The target surface that this nanobody covers is mostly helical. It sets a cluster of acidic side chains beside a hydrophobic patch, next to a spot where another helix runs out into a loop. It belongs to a DED domain-containing protein from the coral Pocillopora damicornis.

The target sequence is: MAQSTPPPNISLPARNTAEFNAFLAKIADQITEEELEEMKFLCDRSQTNNSLPRGKLHAIINPREFLSFLRHHDKICLEDVSYLLWLLRNVGRSELAASVEEQDT

The starting nanobody is: EVQLVESGGGVVQPGGSLRLSCVASRITLSGRVVAWYRQTPGNQRDWLATITIDDNPIYADSVKGRFTVSRDNAKNTVYLQMNSLRPEDTALYYCRDRNGNYWGQGTLVTVSS

The two are predicted to dock like this:
């Protein structure tokens, strides 16, 4: 049986932090280790004197931790996942980005 | 049928340089995410570098500052310029089209004194 899906619960606005974290976890589970390293590189390169602590960024080893890090530092939030979409497209996950974007309408 | 062909491998001394090429047929690499990997016997393939659809180069820490990935759309080719080569860079090097999940057959790089 294929994994259930409507796209992850992103078609409903998350009503609280737990729902948003669940959404982020579903996205994270689809990110590979190499894509994670690519995203970390893009984050480090794209920031110009911004709020992402580089030491913590480099220490991140899993995608769930990475997305939590972005949320904690206000790079992504309930109403605005555009930074996440940019990252996904740049590492070759345009299909995942499109499914996230489709639910946003 | 889609083919990716790597070339430019060879034997080089430590500190040397090589430029690898990845030429595609039956697909256009323009607008695709293309990545380079390497593999030693008995180990998993290691990701090295990616060139994104926006031509942003991305590097693994182990090669950052020594390797450069680039694309020539007119020749349907992606390059990996490898400088300051070390014996631990000895491996079979692959390119991969990430969008279609196509791999080349690899080109061997041997770094030895």
């Amino acid at each position: 049986m294929a994994q259930s899906t409507p796209p992850p619960n992103i078609s409903l606005p998350a009503r609280n932090t737990a729902e948003f974290n669940a959404f982020l976890a579903k996205i994270a589970d689809q990110i590979t280790e190499e894509e994670l390293e690519e995203m970390k590189f893009l984050c480090d390169r794209s920031q110009t004197n911004n709020s992402l602590p580089r030491g913590k960024l480099h220490a991140i080893i899993n995608p769930r931790e990475f997305l939590s890090f972005l949320r904690h530092h206000d790079k992504i939030c309930l109403e605005d996942v555009s930074y996440l979409l940019w990252l996904l497209r740049n590492v070759g996950r345009s299909e995942l980005a499109a499914s996230v974007e489709e639910q946003d309408t | 049928e889609v083919q990716l062909v790597e070339s430019g491998g060879g034997v080089v001394q430590p500190g040397g340089s090589l430029r690898l090429s990845c030429v595609a047929s039956r697909i256009t690499l323009s607008g695709r995410v293309v990545a380079w990997y390497r593999q030693t016997p008995g180990n998993q393939r290691d990701w090295l570098a990616t060139i994104t659809i926006d031509d942003n180069p991305i590097y693994a820490d182990s090669v950052k500052g020594r390797f450069t990935v680039s694309r020539d759309n007119a020749k349907n080719t992606v390059y990996l310029q490898m400088n300051s080569l070390r014996p631990e860079d000895t491996a079979l090097y692959y390119c991969r089209d990430r969008n279609g999940n196509y791999w080349g057959q690899g080109t061997l790089v041997t770094v030895s004194s």

Residues are numbered sequentially along each chain, not by an antibody scheme. All structures, and all verdicts on whether binding grows, shrinks or holds, are computed rather than measured. Each mutant is compared with the baseline, the best design so far.

What does Arg96→His do in the binder's CDR3? It is predicted to be tolerated, with no real gain, so the starting design stays the baseline. A long cation becomes a mostly neutral ring, but neither design docks reliably enough to compare contacts.

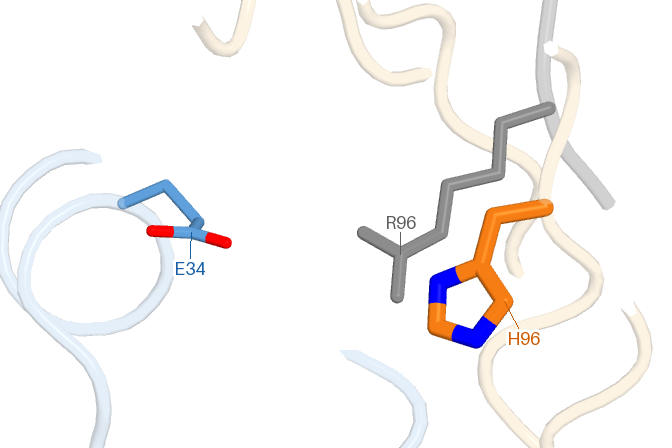
Arg96→His is shown with target Glu34, with the old side chain gray, the new one orange and target residues blue. Each close-up shows one of several predicted models, with close polar atoms joined by dashes; the text follows the consensus of the predictions, so the two can differ.

How does Thr52→Leu fare in CDR2? This mutant underperforms in silico and is dropped. A small polar side chain gives way to a larger hydrophobic one, but with both placements uncertain, contacts cannot explain why.

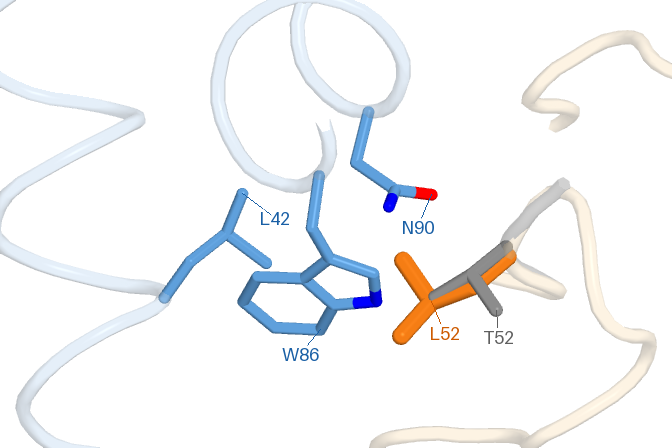
Thr52→Leu appears with target Leu42, Trp86 and Asn90, the old binder laid onto the new pose.

What follows from Pro57→Tyr in CDR2 with Arg98→Trp in CDR3? The pair is predicted to impair binding. Two large aromatics replace a rigid residue and a positive charge, and there is no dependable complex to show which change matters.

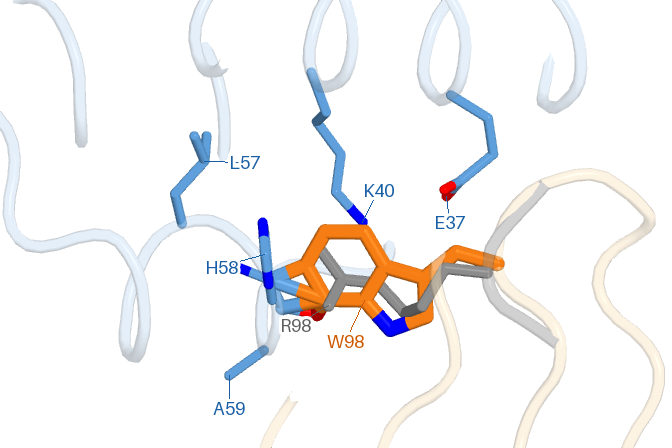
Arg98→Trp appears with target Glu37, Lys40 and Leu57 through Ala59, the old binder laid onto the new pose.

What about Ile53→Pro with Pro57→Leu, both in CDR2? The calculation disfavors them. Moving a proline may reshape the loop, though the docking remains too uncertain to support that idea.

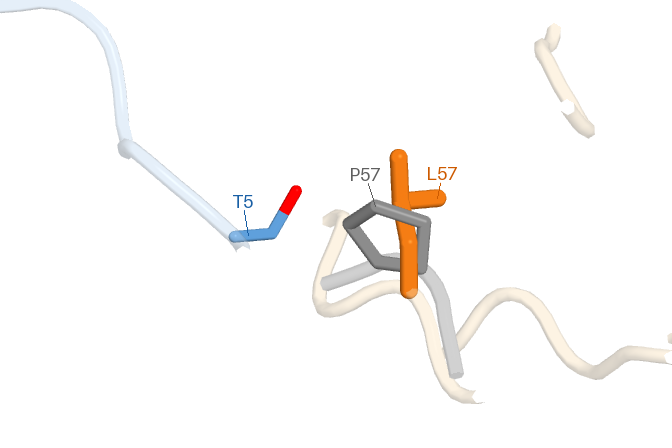
Pro57→Leu appears with target Thr5, the old binder laid onto the new pose.

What does Tyr59→His do at the end of CDR2? It outperforms the starting design in silico and becomes the baseline. The nanobody now has a credible position on the target, yet its His59 makes no lasting contact there. The smaller ring may act indirectly, since its own contacts do not explain the gain.

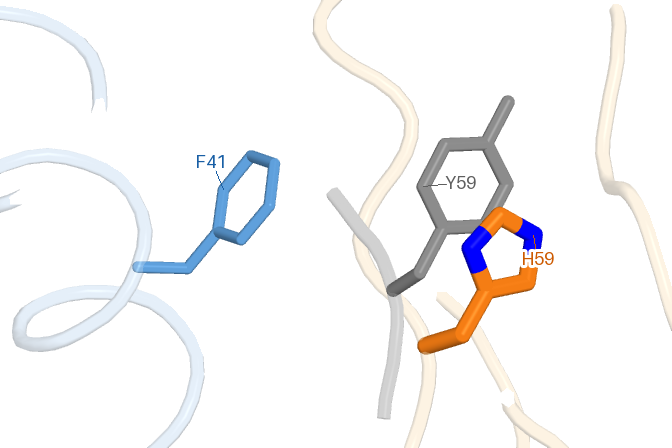
Tyr59→His is shown with target Phe41.

How does Asp54→Glu in CDR2 fare alongside Arg96→His and Asn99→Gln in CDR3? The set is predicted to be advantageous, and all three edits enter the baseline. Binder Asp54 hydrogen-bonds to target Asn90, whereas the longer Glu54 rests against that residue and hydrogen-bonds to target Trp86. Binder Gln99 lies against target Gly92, which Asn99 only grazes.

His96 has no stable partner, so binder Arg96's salt bridge to target Glu34 is lost. Binder Arg98 meanwhile trades its own bridge to Glu34 for a bridge and close contact with target Glu35. Extra reach and rearranged charge pairs may both help, but no single edit can take the credit.

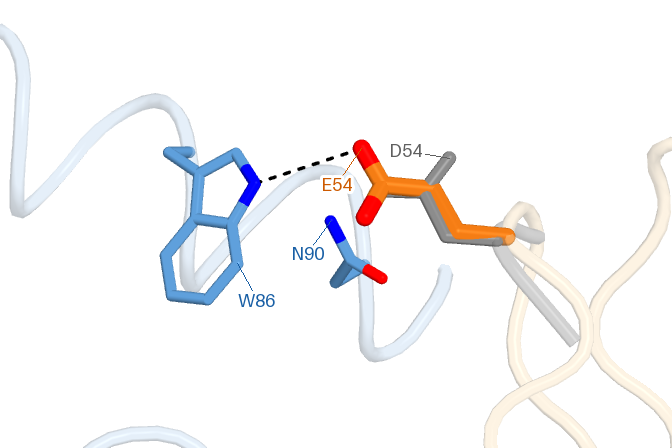
Asp54→Glu is shown with target Trp86 and Asn90.

What happens with Glu54→Leu in CDR2? It is predicted to be severely damaging, and the mutant has no reliable placement. Leucine cannot make the hydrogen bond that binder Glu54 offers target Trp86, which suggests that polarity or charge matters here.

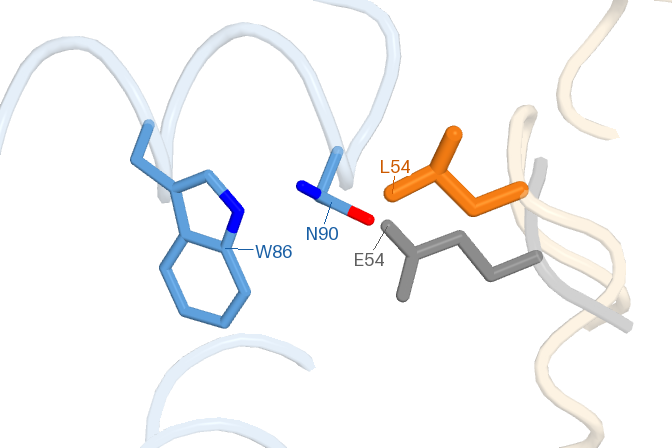
Glu54→Leu is shown with target Trp86 and Asn90.

How does the design respond to Ile58→Gly in CDR2? It underperforms by a wide margin in silico. Binder Ile58 nestles against target Glu38, Phe41 and Leu42. Glycine has no side chain to cover this largely hydrophobic patch, a likely reason that the docking becomes uncertain.

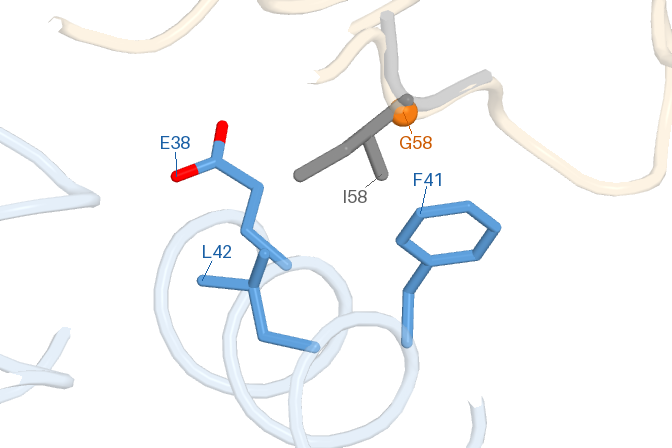
Ile58→Gly appears with target Glu38, Phe41 and Leu42, the mutant laid onto the baseline pose.

What comes of Val33→Tyr in CDR1 with Thr50→His and Ile58→Phe in CDR2? The calculation strongly disfavors the trio and finds no convincing complex. In the baseline, binder Val33 meets target Val91 and Gly92, binder Thr50 hydrogen-bonds to target Glu38, and binder Ile58 covers the hydrophobic patch. Three bulky rings may crowd these sites, though their effects cannot be separated.

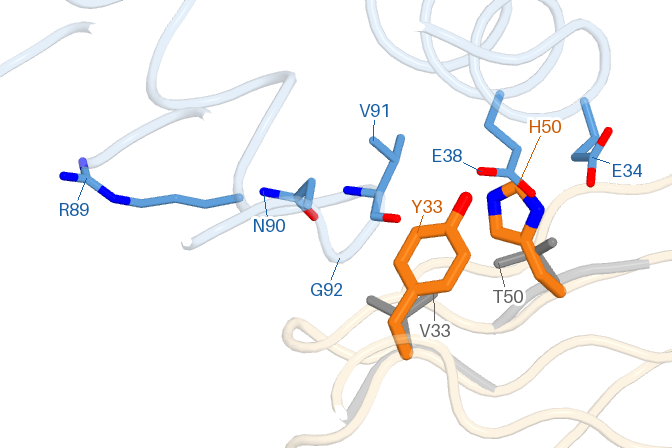
Val33→Tyr and Thr50→His appear with target Glu34, Glu38 and Arg89 through Gly92, the mutant laid onto the baseline pose.

What if Val33→Arg, Glu54→Asp and Gln99→Glu arrive together, one in each CDR? They are predicted to impair binding greatly, and the interface is no longer well defined. The edits put a long cation by target Val91, shorten the side chain that reaches target Trp86, and add an acid by target Gly92. Any of these could contribute.

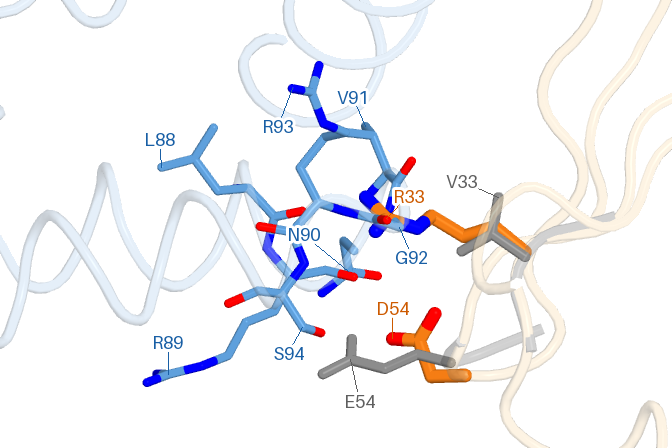
Val33→Arg and Glu54→Asp appear with target Leu88 through Ser94, the mutant laid onto the baseline pose.

How do Ile53→Thr and Ile58→Asn fare in CDR2? The mutant underperforms heavily in silico, with no trustworthy docking. Binder Ile53 only brushes target Arg89 and Asn90, while binder Ile58 sits firmly on target Phe41 and Leu42. A polar amide on that patch is the likelier cause, in keeping with the glycine result, but Thr53 may share the blame.

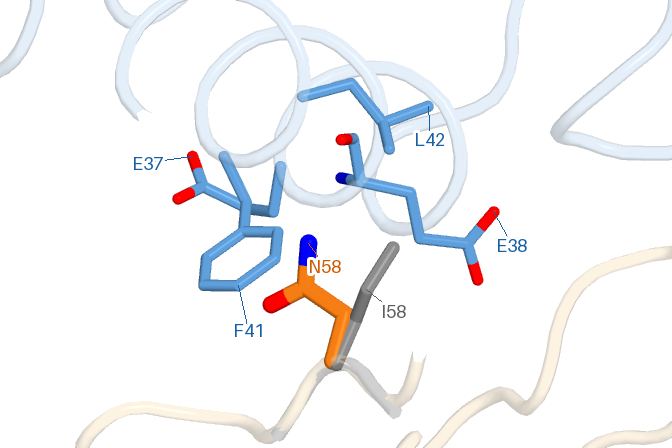
Ile58→Asn appears with target Glu37, Glu38, Phe41 and Leu42, the mutant laid onto the baseline pose.

What does Val33→Gln do alone in CDR1? It is predicted to be highly damaging. The valine's fit against target Val91 and Gly92 gives way to an unresolved interface. Glutamine, like the tyrosine and arginine tried here, is larger and more polar than valine, so the site seems to suit a compact nonpolar group.

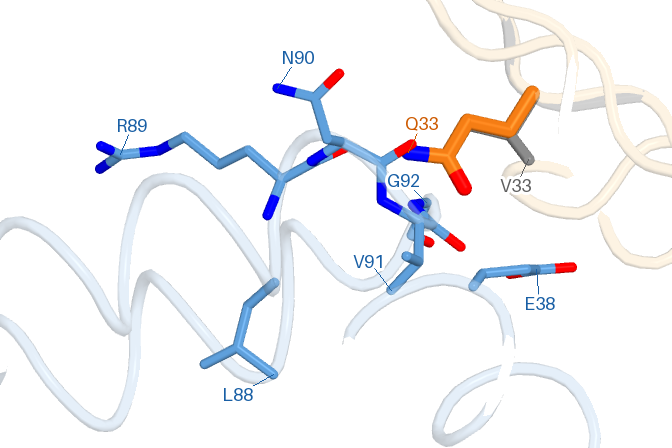
Val33→Gln appears with target Glu38 and Leu88 through Gly92, the mutant laid onto the baseline pose.

And Thr52→Glu in CDR2? This edit is strongly disfavored by the calculation, and the binder's position becomes doubtful. Binder Thr52 merely skims target Asn90, so there is little contact to lose. Repulsion between the new acid and nearby target Glu38 is a plausible cause.

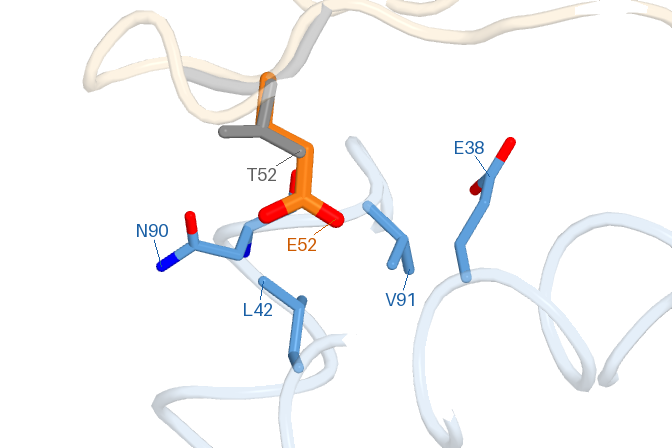
Thr52→Glu appears with target Glu38, Leu42, Asn90 and Val91, the mutant laid onto the baseline pose.

What is the effect of Arg98→Lys with Gln99→Glu in CDR3? The pair is predicted to impair binding sharply, leaving no settled complex. Binder Arg98 forms salt bridges with target Glu35 and Glu38 and hydrogen-bonds to the backbone of target Val91. Lysine keeps the charge but lacks the broad guanidinium group that can serve several partners at once. Binder Glu99, replacing the glutamine on target Gly92, also brings negative charge toward an acidic surface, so either edit may be responsible.

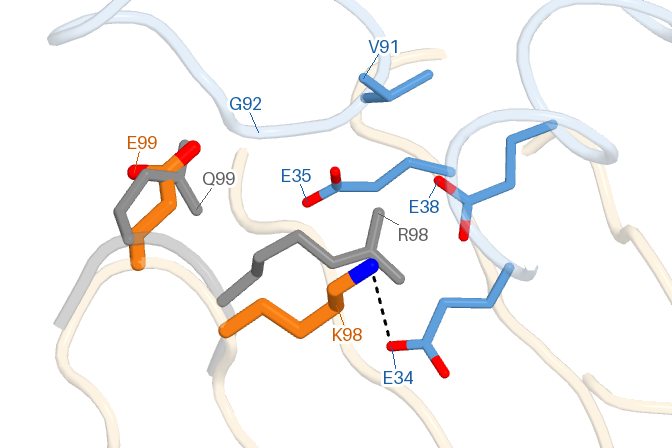
Arg98→Lys and Gln99→Glu are shown with target Glu34, Glu35, Glu38, Val91 and Gly92.

What do Thr52→Leu and Pro57→Leu do together in CDR2? They are predicted to improve binding, and both join the baseline. Where binder Thr52 hardly reaches target Asn90, Leu52 leans on target Glu38 and Leu42, plausibly extending the nonpolar contact. Binder Leu57 has no consistent partner, losing proline's faint touch on target Phe41.

Elsewhere, binder Asn56 shifts from target Leu42 to Phe41, and binder Arg98 gains contact with target Arg93. Binder Trp47 and Glu54 lose their packing against target Glu38 and Asn90, respectively. Leu52 alone and Leu57 with Pro53 are both disfavored in the starting design, so the benefit seems to depend on their pairing or on the edits adopted since.

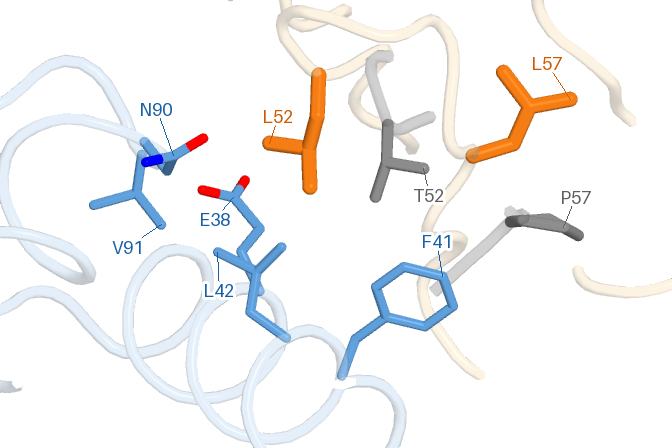
Thr52→Leu and Pro57→Leu are shown with target Glu38, Phe41, Leu42, Asn90 and Val91.

How does Thr50→Ile fare in CDR2? It greatly underperforms the baseline in silico. Binder Thr50 both touches and hydrogen-bonds to target Glu38, whereas Ile50 holds no steady contact and the nanobody sits differently. Both side chains are branched, so the missing hydroxyl is a likely cause, perhaps along with the added bulk.

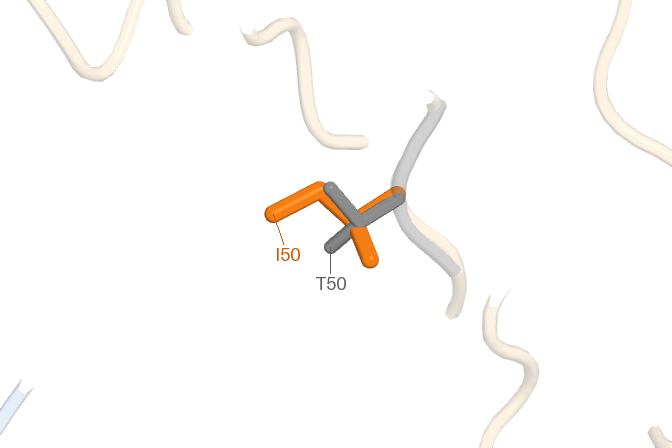
Thr50→Ile appears with the old binder laid onto the new pose and no target residue close enough to draw.

The best design overall carries Thr52→Leu, Asp54→Glu, Pro57→Leu, Tyr59→His, Arg96→His and Asn99→Gln. It far outperforms the start in silico, although its interface is predicted with only moderate confidence.

Its sequence is: EVQLVESGGGVVQPGGSLRLSCVASRITLSGRVVAWYRQTPGNQRDWLATILIEDNLIHADSVKGRFTVSRDNAKNTVYLQMNSLRPEDTALYYCHDRQGNYWGQGTLVTVSS

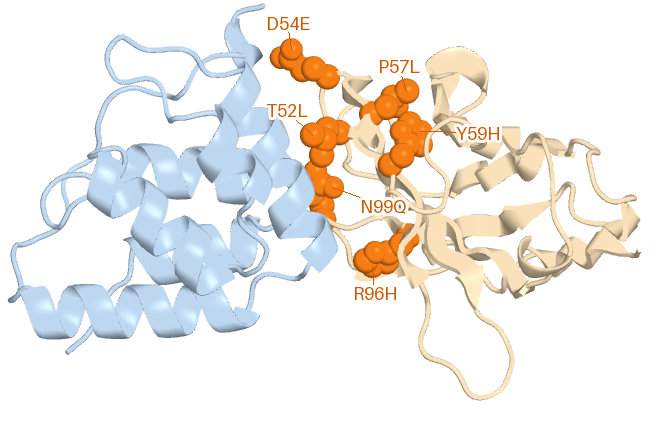
The whole final complex shows the target in pale blue and the binder in pale orange, with side chains that differ from the start as orange spheres.

At the target's acidic cluster, the predictions favor hydrogen-bond donors and a well-placed positive charge. Binder Arg98 bridges target Glu35 and Glu38, binder Thr50 offers its hydroxyl to Glu38, and the framework's Tyr37 hydrogen-bonds to target Glu34, with binder Trp47 alongside. Around target Phe41 and Leu42, they favor aliphatic side chains, namely binder Ile58 and, in this setting, Leu52. Binder Asn56 borders that patch and hydrogen-bonds to target Arg45.

Near target Val91 and Gly92, the favored binder has a compact Val33 and a neutral Gln99. Glutamate is preferred to leucine at binder position 54, although its partner varies and is target Gln3 in the final model. The predictions argue against larger polar residues at binder position 33, an acid at 52, loss of the hydroxyl at 50 and loss of the hydrophobic side chain at 58, as well as Lys98 combined with Glu99.